Researcher: The target is a bacterial tetratricopeptide repeat protein: MDAGGIERVRNEGYLPKKEFQAWLAMGLARLSFVGKNWVEAEERFDTVVRLYPDSGVAAYSVYWRGVSRYKRTHNPADLSAVTGEFRLKYQESIWAKKASVWGD

The starting minibinder is: NDEEEEEIKEELLYRLIKILTKLFSKLGGENAKKAIKLLYDFYISYMEGENDPKIINKLIKFLTKYYGENEKVKAFIKFLKSFLKNQ

Predicted starting complex, target first:
Amino acid sequence: MDAGGIERVRNEGYLPKKEFQAWLAMGLARLSFVGKNWVEAEERFDTVVRLYPDSGVAAYSVYWRGVSRYKRTHNPADLSAVTGEFRLKYQESIWAKKASVWGD
Amino acid sequence: NDEEEEEIKEELLYRLIKILTKLFSKLGGENAKKAIKLLYDFYISYMEGENDPKIINKLIKFLTKYYGENEKVKAFIKFLKSFLKNQ
Repeated sequence: MDAGGIERVRNEGYLPKKEFQAWLAMGLARLSFVGKNWVEAEERFDTVVRLYPDSGVAAYSVYWRGVSRYKRTHNPADLSAVTGEFRLKYQESIWAKKASVWGD
Repeated sequence: NDEEEEEIKEELLYRLIKILTKLFSKLGGENAKKAIKLLYDFYISYMEGENDPKIINKLIKFLTKYYGENEKVKAFIKFLKSFLKNQ
């Protein structure tokens, strides 16, 4: 009987609970975005950023929150604001690079 | 290979959008503001996984009409046409 190591075969659920919750929240935001519910999409991406800022989907959600806002307002300044946010956090993310096109 | 070529095309897209955004910001005025909006609409369509011909053609027509003599704009219009497909 191997007391401490028996259940290494259970690799299910290695994703941290917060990371799984972030992924689900981001998925709901994407559904709102695809459905063109810009206000709802913006709010749901904002929830990901606020509640799960260290998750793997946080930078993605910063980007698409800004896009959702732009879709609602049609104001390019809302996109440039996203670039500014990436100067403060998530600088290493591919989404920072993708947002840099809107920058100053 | 095809993946490598697509990455190069995407990098060129990022650079061209940044160049044109700076150009239009310096020029100013309502046409320049609209050019930036149309440019961003195209970029977002591309990021959504679409190359919507309506968005692309609208951008090309606007840039041709108001900025068609600018050499950087001409180069960008040629690049934009590479995203068009027959319907």

Modeller: All structures and changes in binding here are computed, not measured.

Researcher: Binder residue D2, in helix 1, has no stable contact with the target. Should I expect D2->S to boost binding?

Modeller: No, expect about the same binding. Serine makes no lasting contact either, which probably explains it. The starting design remains the template, the best design so far, on which the next trial builds.

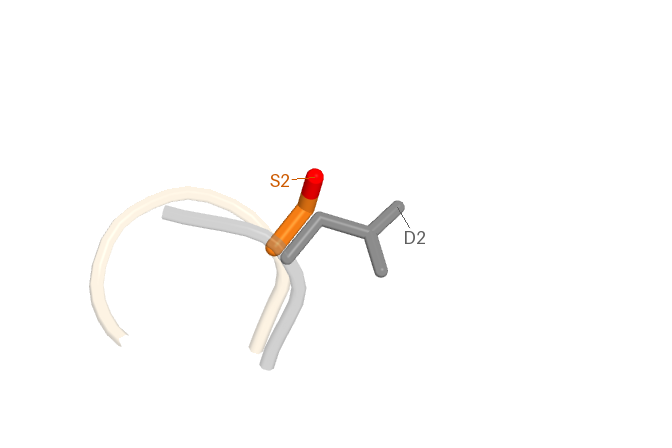
D2->S is shown with the old side chain gray and the new one orange; target residues, otherwise blue, are too distant to appear. Dashes in these pictures mark polar contacts in a single prediction; the discussion ignores those that don't recur across predictions.

Researcher: I17 in helix 1 rests against target V101. Is I17->V expected to keep, gain or lose binding?

Modeller: It is likely to gain, and becomes the template. Valine still touches V101, while binder Y14 adds packing on target K98 and binder M47 leaves target W95. The shorter side chain may let the helix settle differently, though the contacts offer no clear explanation.

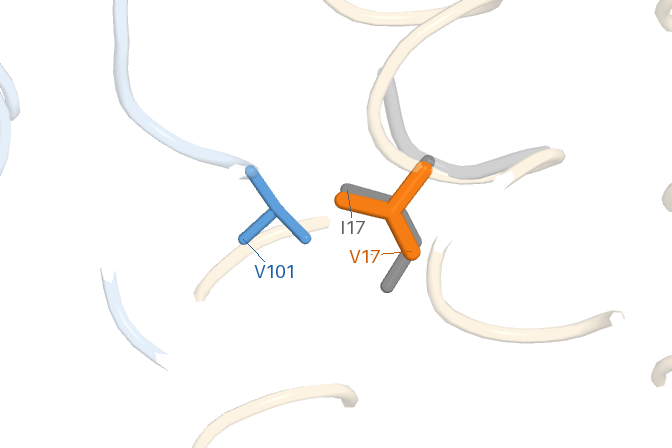
I17->V is shown beside target V101.

Researcher: E11 forms a salt bridge with target K97. In helix 2, Y43 hydrogen-bonds to the target's K98 backbone and touches V101 and W102, while M47 touches target W64 and K98. Do E11->K, Y43->L and M47->L together improve binding?

Modeller: No, predicted binding falls sharply, so the template stays. The variant cannot be placed reliably on the target. Lysine may repel K97, and leucine cannot make tyrosine's hydrogen bond, but the blame cannot be divided.

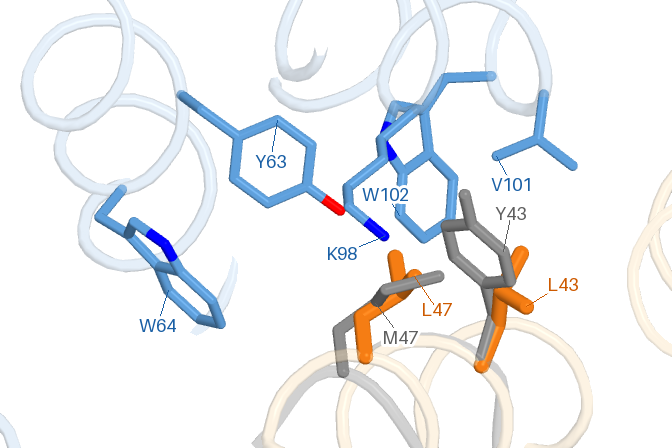
Y43->L and M47->L are shown with target Y63, W64, K98, V101 and W102.

Researcher: K18 touches target S100 and V101, hydrogen-bonding to the serine. Y40 lies against target P76, L79 and W102, and M47 against W64 and K98. Should I expect a boost from K18->M, Y40->I and M47->W?

Modeller: No, expect a decline, and none is kept. On the target, methionine loses the S100 hydrogen bond, isoleucine trades W102 for Y70, and tryptophan touches only K98. Binder E10 and Y14 also lose polar links to K98, as does binder D41 to Y70. Together, these losses may outweigh any added hydrophobic contact.

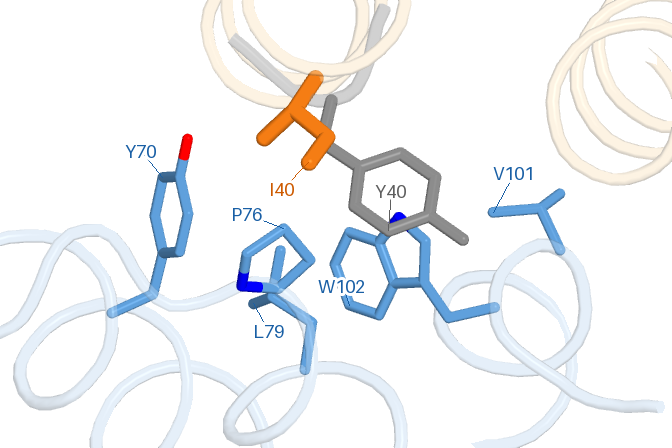
Y40->I is shown with target Y70, P76, L79 and W102.

Researcher: Y14 in helix 1 touches target K97, K98 and V101 and hydrogen-bonds to K98. Would Y14->I keep, gain or lose binding?

Modeller: It is likely to keep it, leaving the template unchanged. Isoleucine still meets K97 and V101, and binder Y43 picks up packing on K98. The ring and hydroxyl at position 14 therefore seem dispensable.

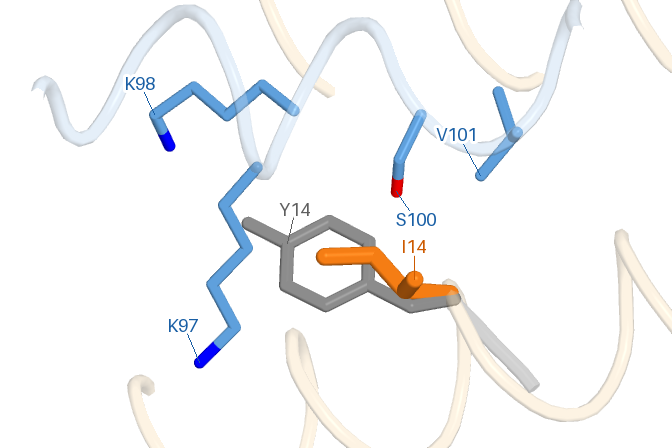
Y14->I is shown with target K97, K98, S100 and V101.

Researcher: K18 contacts target S100 and V101. In helix 2, K37 leans on target H74, while E48 touches target F33 and W64 and pairs with K71. Do K18->V, K37->W and E48->V make a better binder?

Modeller: No, binding is predicted to be far weaker, and they are dropped. No dependable bound arrangement emerges. Replacing these long charged residues with hydrophobic ones may cost useful polar contacts, but no single cause is isolated.

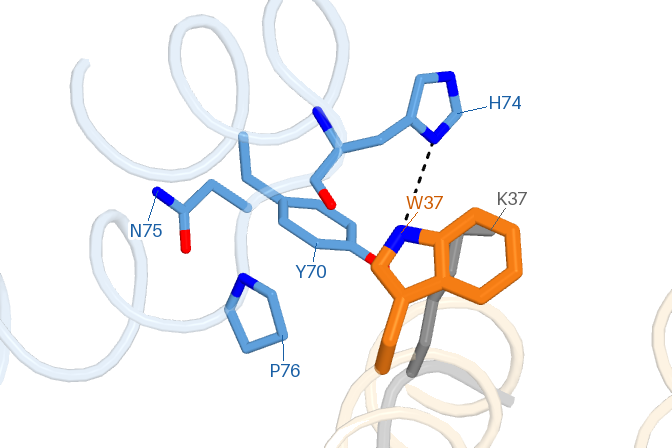
K37->W is shown with target Y70, H74, N75 and P76.

Researcher: Y14 touches target K97, K98 and V101, K37 touches target H74, and Y40 covers target P76, L79 and W102. Should I expect Y14->I, K37->R and Y40->S to boost binding?

Modeller: Yes, a boost is likely, and all three enter the template. Isoleucine retains V101, arginine makes a backbone hydrogen bond with target Y70 and rests on P76, and serine hydrogen-bonds to W102. Binder E48 loses its salt bridge to target K71. Since Y14->I alone is neutral, the gain may come from helix 2, although the arginine and serine effects cannot be separated.

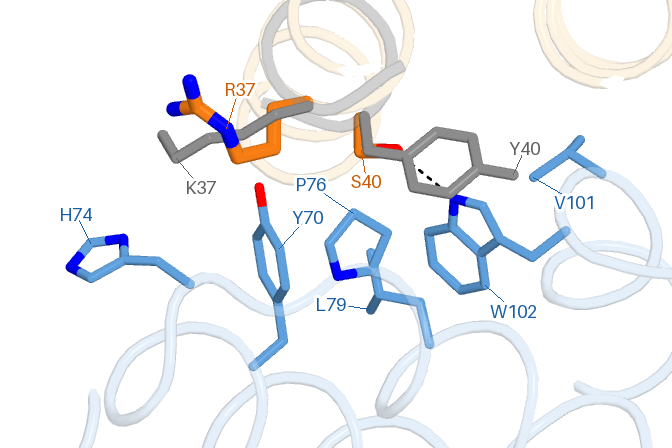
Y40->S and K37->R are shown with target Y70, H74, P76, L79 and W102.

Researcher: Y43 sits against target K98, V101 and W102 and hydrogen-bonds to the K98 backbone. Is Y43->I expected to keep, gain or lose binding?

Modeller: It is likely to lose a great deal, so tyrosine stays. Isoleucine still touches V101 and W102 but loses K98, and binder S40 loses its bond to W102. Tyrosine probably suits this spot because its ring covers nonpolar surface while its hydroxyl reaches the backbone.

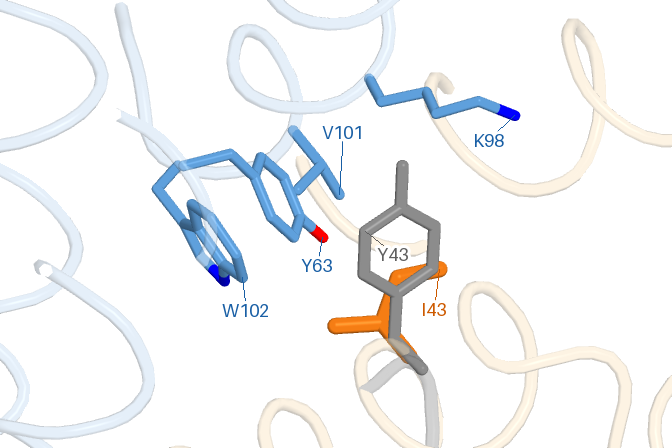
Y43->I is shown with target Y63, K98, V101 and W102.

Researcher: K18 lies along target S100 and V101. Does K18->R strengthen binding?

Modeller: No, predicted binding stays about the same, and the template keeps lysine. Arginine hydrogen-bonds to S100 and touches V101, so either long, positive side chain seems to serve.

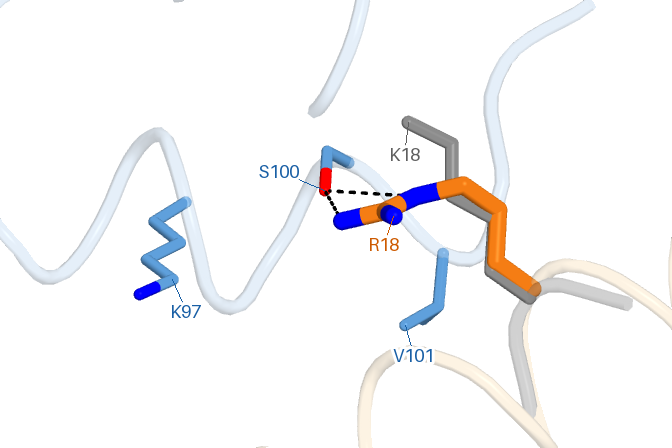
K18->R is shown with target K97, S100 and V101.

Researcher: E10 in helix 1 pairs with target K98, Y43 holds target K98, V101 and W102, and E48 touches target F33 and W64. Should I expect a boost from E10->R, Y43->K and E48->L?

Modeller: No, expect a steep decline, so the template stands. The modelled complex is too uncertain to read contacts from. New positive charges near K98 could repel it, on top of the loss of the tyrosine ring.

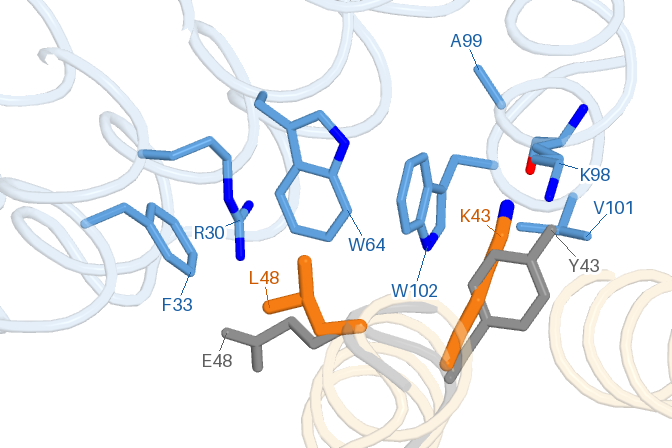
Y43->K and E48->L are overlaid on the earlier design's pose, with target F33, W64, K98, V101 and W102.

Researcher: E10 has that salt bridge, K18 touches target S100 and V101, and R37 engages target Y70 and P76. Would E10->Q, K18->Y and R37->K keep, gain or lose binding?

Modeller: A large loss is likely, and none carries forward. On the target, glutamine only grazes K98, tyrosine touches V101 without S100, and lysine keeps the Y70 bond but moves from P76 to H74. The missing salt bridge is a plausible contributor, though any of the mutations could matter.

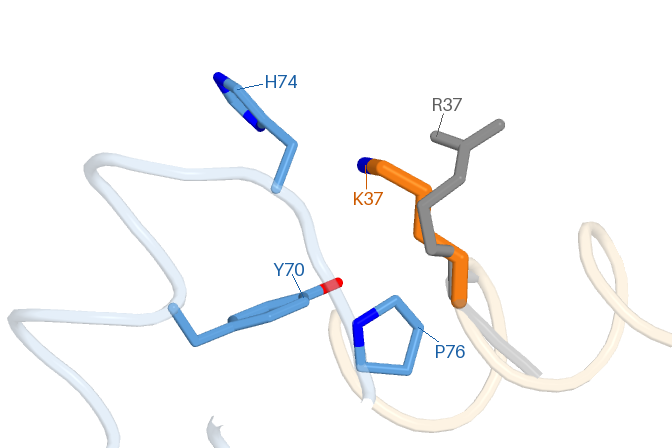
R37->K is shown with target Y70, H74 and P76.

Researcher: S40 hydrogen-bonds to target W102, M47 touches target W64 and K98, and E48 touches target F33 and W64. Do S40->H, M47->I and E48->K improve binding?

Modeller: No, modelled binding is much worse, so the template is unchanged. Histidine touches W102 without the hydrogen bond, lysine puts positive charge near target R30, and binder R37 loses its bond to target Y70. Isoleucine adds target Y63 and W95, but repulsion and lost bonds probably outweigh that packing.

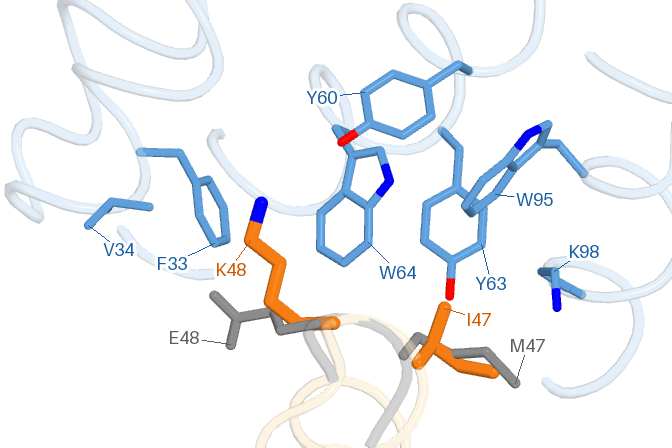
M47->I and E48->K are shown with target F33, Y63, W64, W95 and K98.

Researcher: E11 pairs with target K97, Y43 holds target K98, V101 and W102, and E48 meets target F33 and W64. Should I expect E11->D, Y43->A and E48->D to boost binding?

Modeller: No, expect a decline, and the set is dropped. Binder D11 keeps the salt bridge, and D48 forms one with target R30. Alanine, however, hardly reaches V101 and W102, and binder S40 loses its W102 bond. Removing tyrosine is the likeliest cost, perhaps partly offset by the new charge pair.

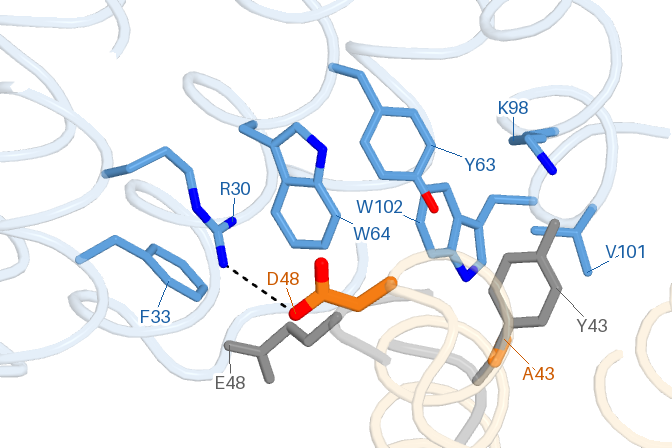
E48->D and Y43->A are shown with target R30, W64, K98, V101 and W102.

Researcher: T21 in helix 1 just brushes target V101, K34 in helix 2 has no lasting contact, and E48 touches target F33 and W64. Are T21->V, K34->E and E48->D expected to keep, gain or lose binding?

Modeller: A gain is likely, and this becomes the template. Valine meets target W102, glutamate stays out of steady contact, and aspartate pairs with target R30 while retaining W64. Binder K33 reaches target P76 and binder R37 bonds to the target's H74 backbone, though binder M47 leaves W64. Both the nonpolar contact and the salt bridge may help, but neither is isolated.

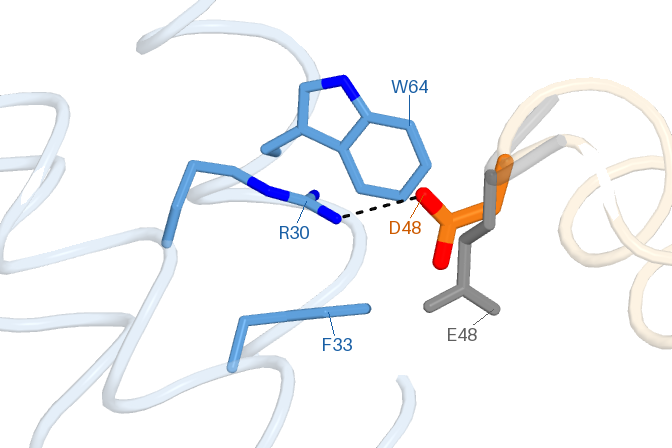
E48->D is shown with target R30, F33 and W64.

Researcher: M47 now touches only target K98, while S25 in helix 1 and K54 in helix 3 make no stable contact. Do S25->T, M47->F and K54->Y improve binding?

Modeller: No, predicted binding is about level, so the template stays. Phenylalanine also touches just K98, the other two remain off the interface, and binder I14 loses target V101. The ring apparently adds little over methionine.

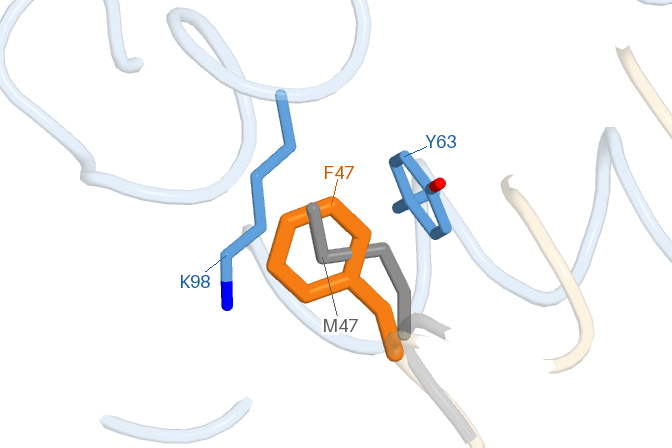
M47->F is shown with target Y63 and K98.

Researcher: S40 hydrogen-bonds to target W102. Should I expect S40->L to boost binding?

Modeller: No, expect a large decline, so serine stays. Leucine cannot make that bond and only skims target Y70, L79 and W102. Binder V21 loses W102, and binder K33 and I36 lose target P76. Leucine's branched bulk may disturb the surrounding fit.

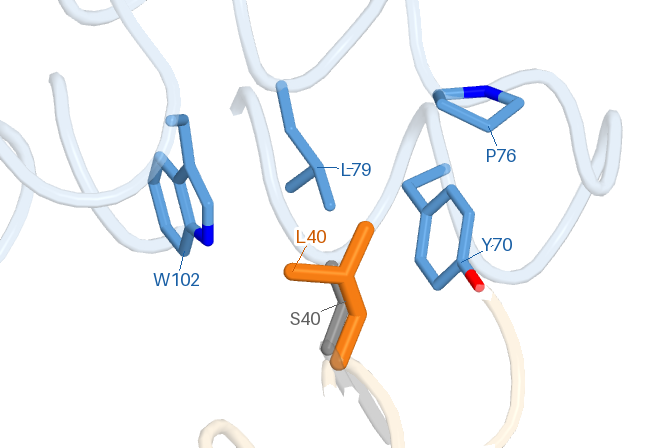
S40->L is shown with target Y70, P76, L79 and W102.

Researcher: Which design is best overall?

Modeller: The one carrying Y14->I, I17->V, T21->V, K34->E, K37->R, Y40->S and E48->D. It has a confidently modelled interface and is predicted to bind far better than the start: NDEEEEEIKEELLIRLVKILVKLFSKLGGENAKEAIRLLSDFYISYMDGENDPKIINKLIKFLTKYYGENEKVKAFIKFLKSFLKNQ

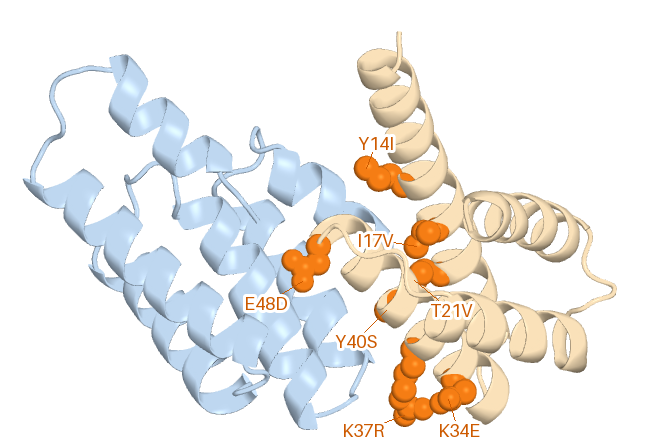
The final complex shows the target in pale blue, the binder in pale orange and the changed side chains as orange spheres.

Researcher: What does this target want from a binder?

Modeller: The predictions most clearly favor tyrosine at binder position 43, reaching the target's K98 backbone across V101 and W102, and a small hydrogen-bonding serine at 40 beside W102. Compact hydrophobic residues at 14, 17 and 21 cover the same patch, with lysine or arginine at 18. Binder I44, against target W64, V67, Y70, L79 and W102, and binder D41, bonded to Y70, also sit in the interface but are never varied.

On evidence from combined mutations, the predictions favor acidic residues at 10, 11 and 48, facing target K98, K97 and R30 respectively, and arginine at 37 by target Y70, H74 and P76. They disfavor positive charge at those acidic positions, replacing Y43, and leucine at 40, and they show no benefit from an aromatic ring at 47.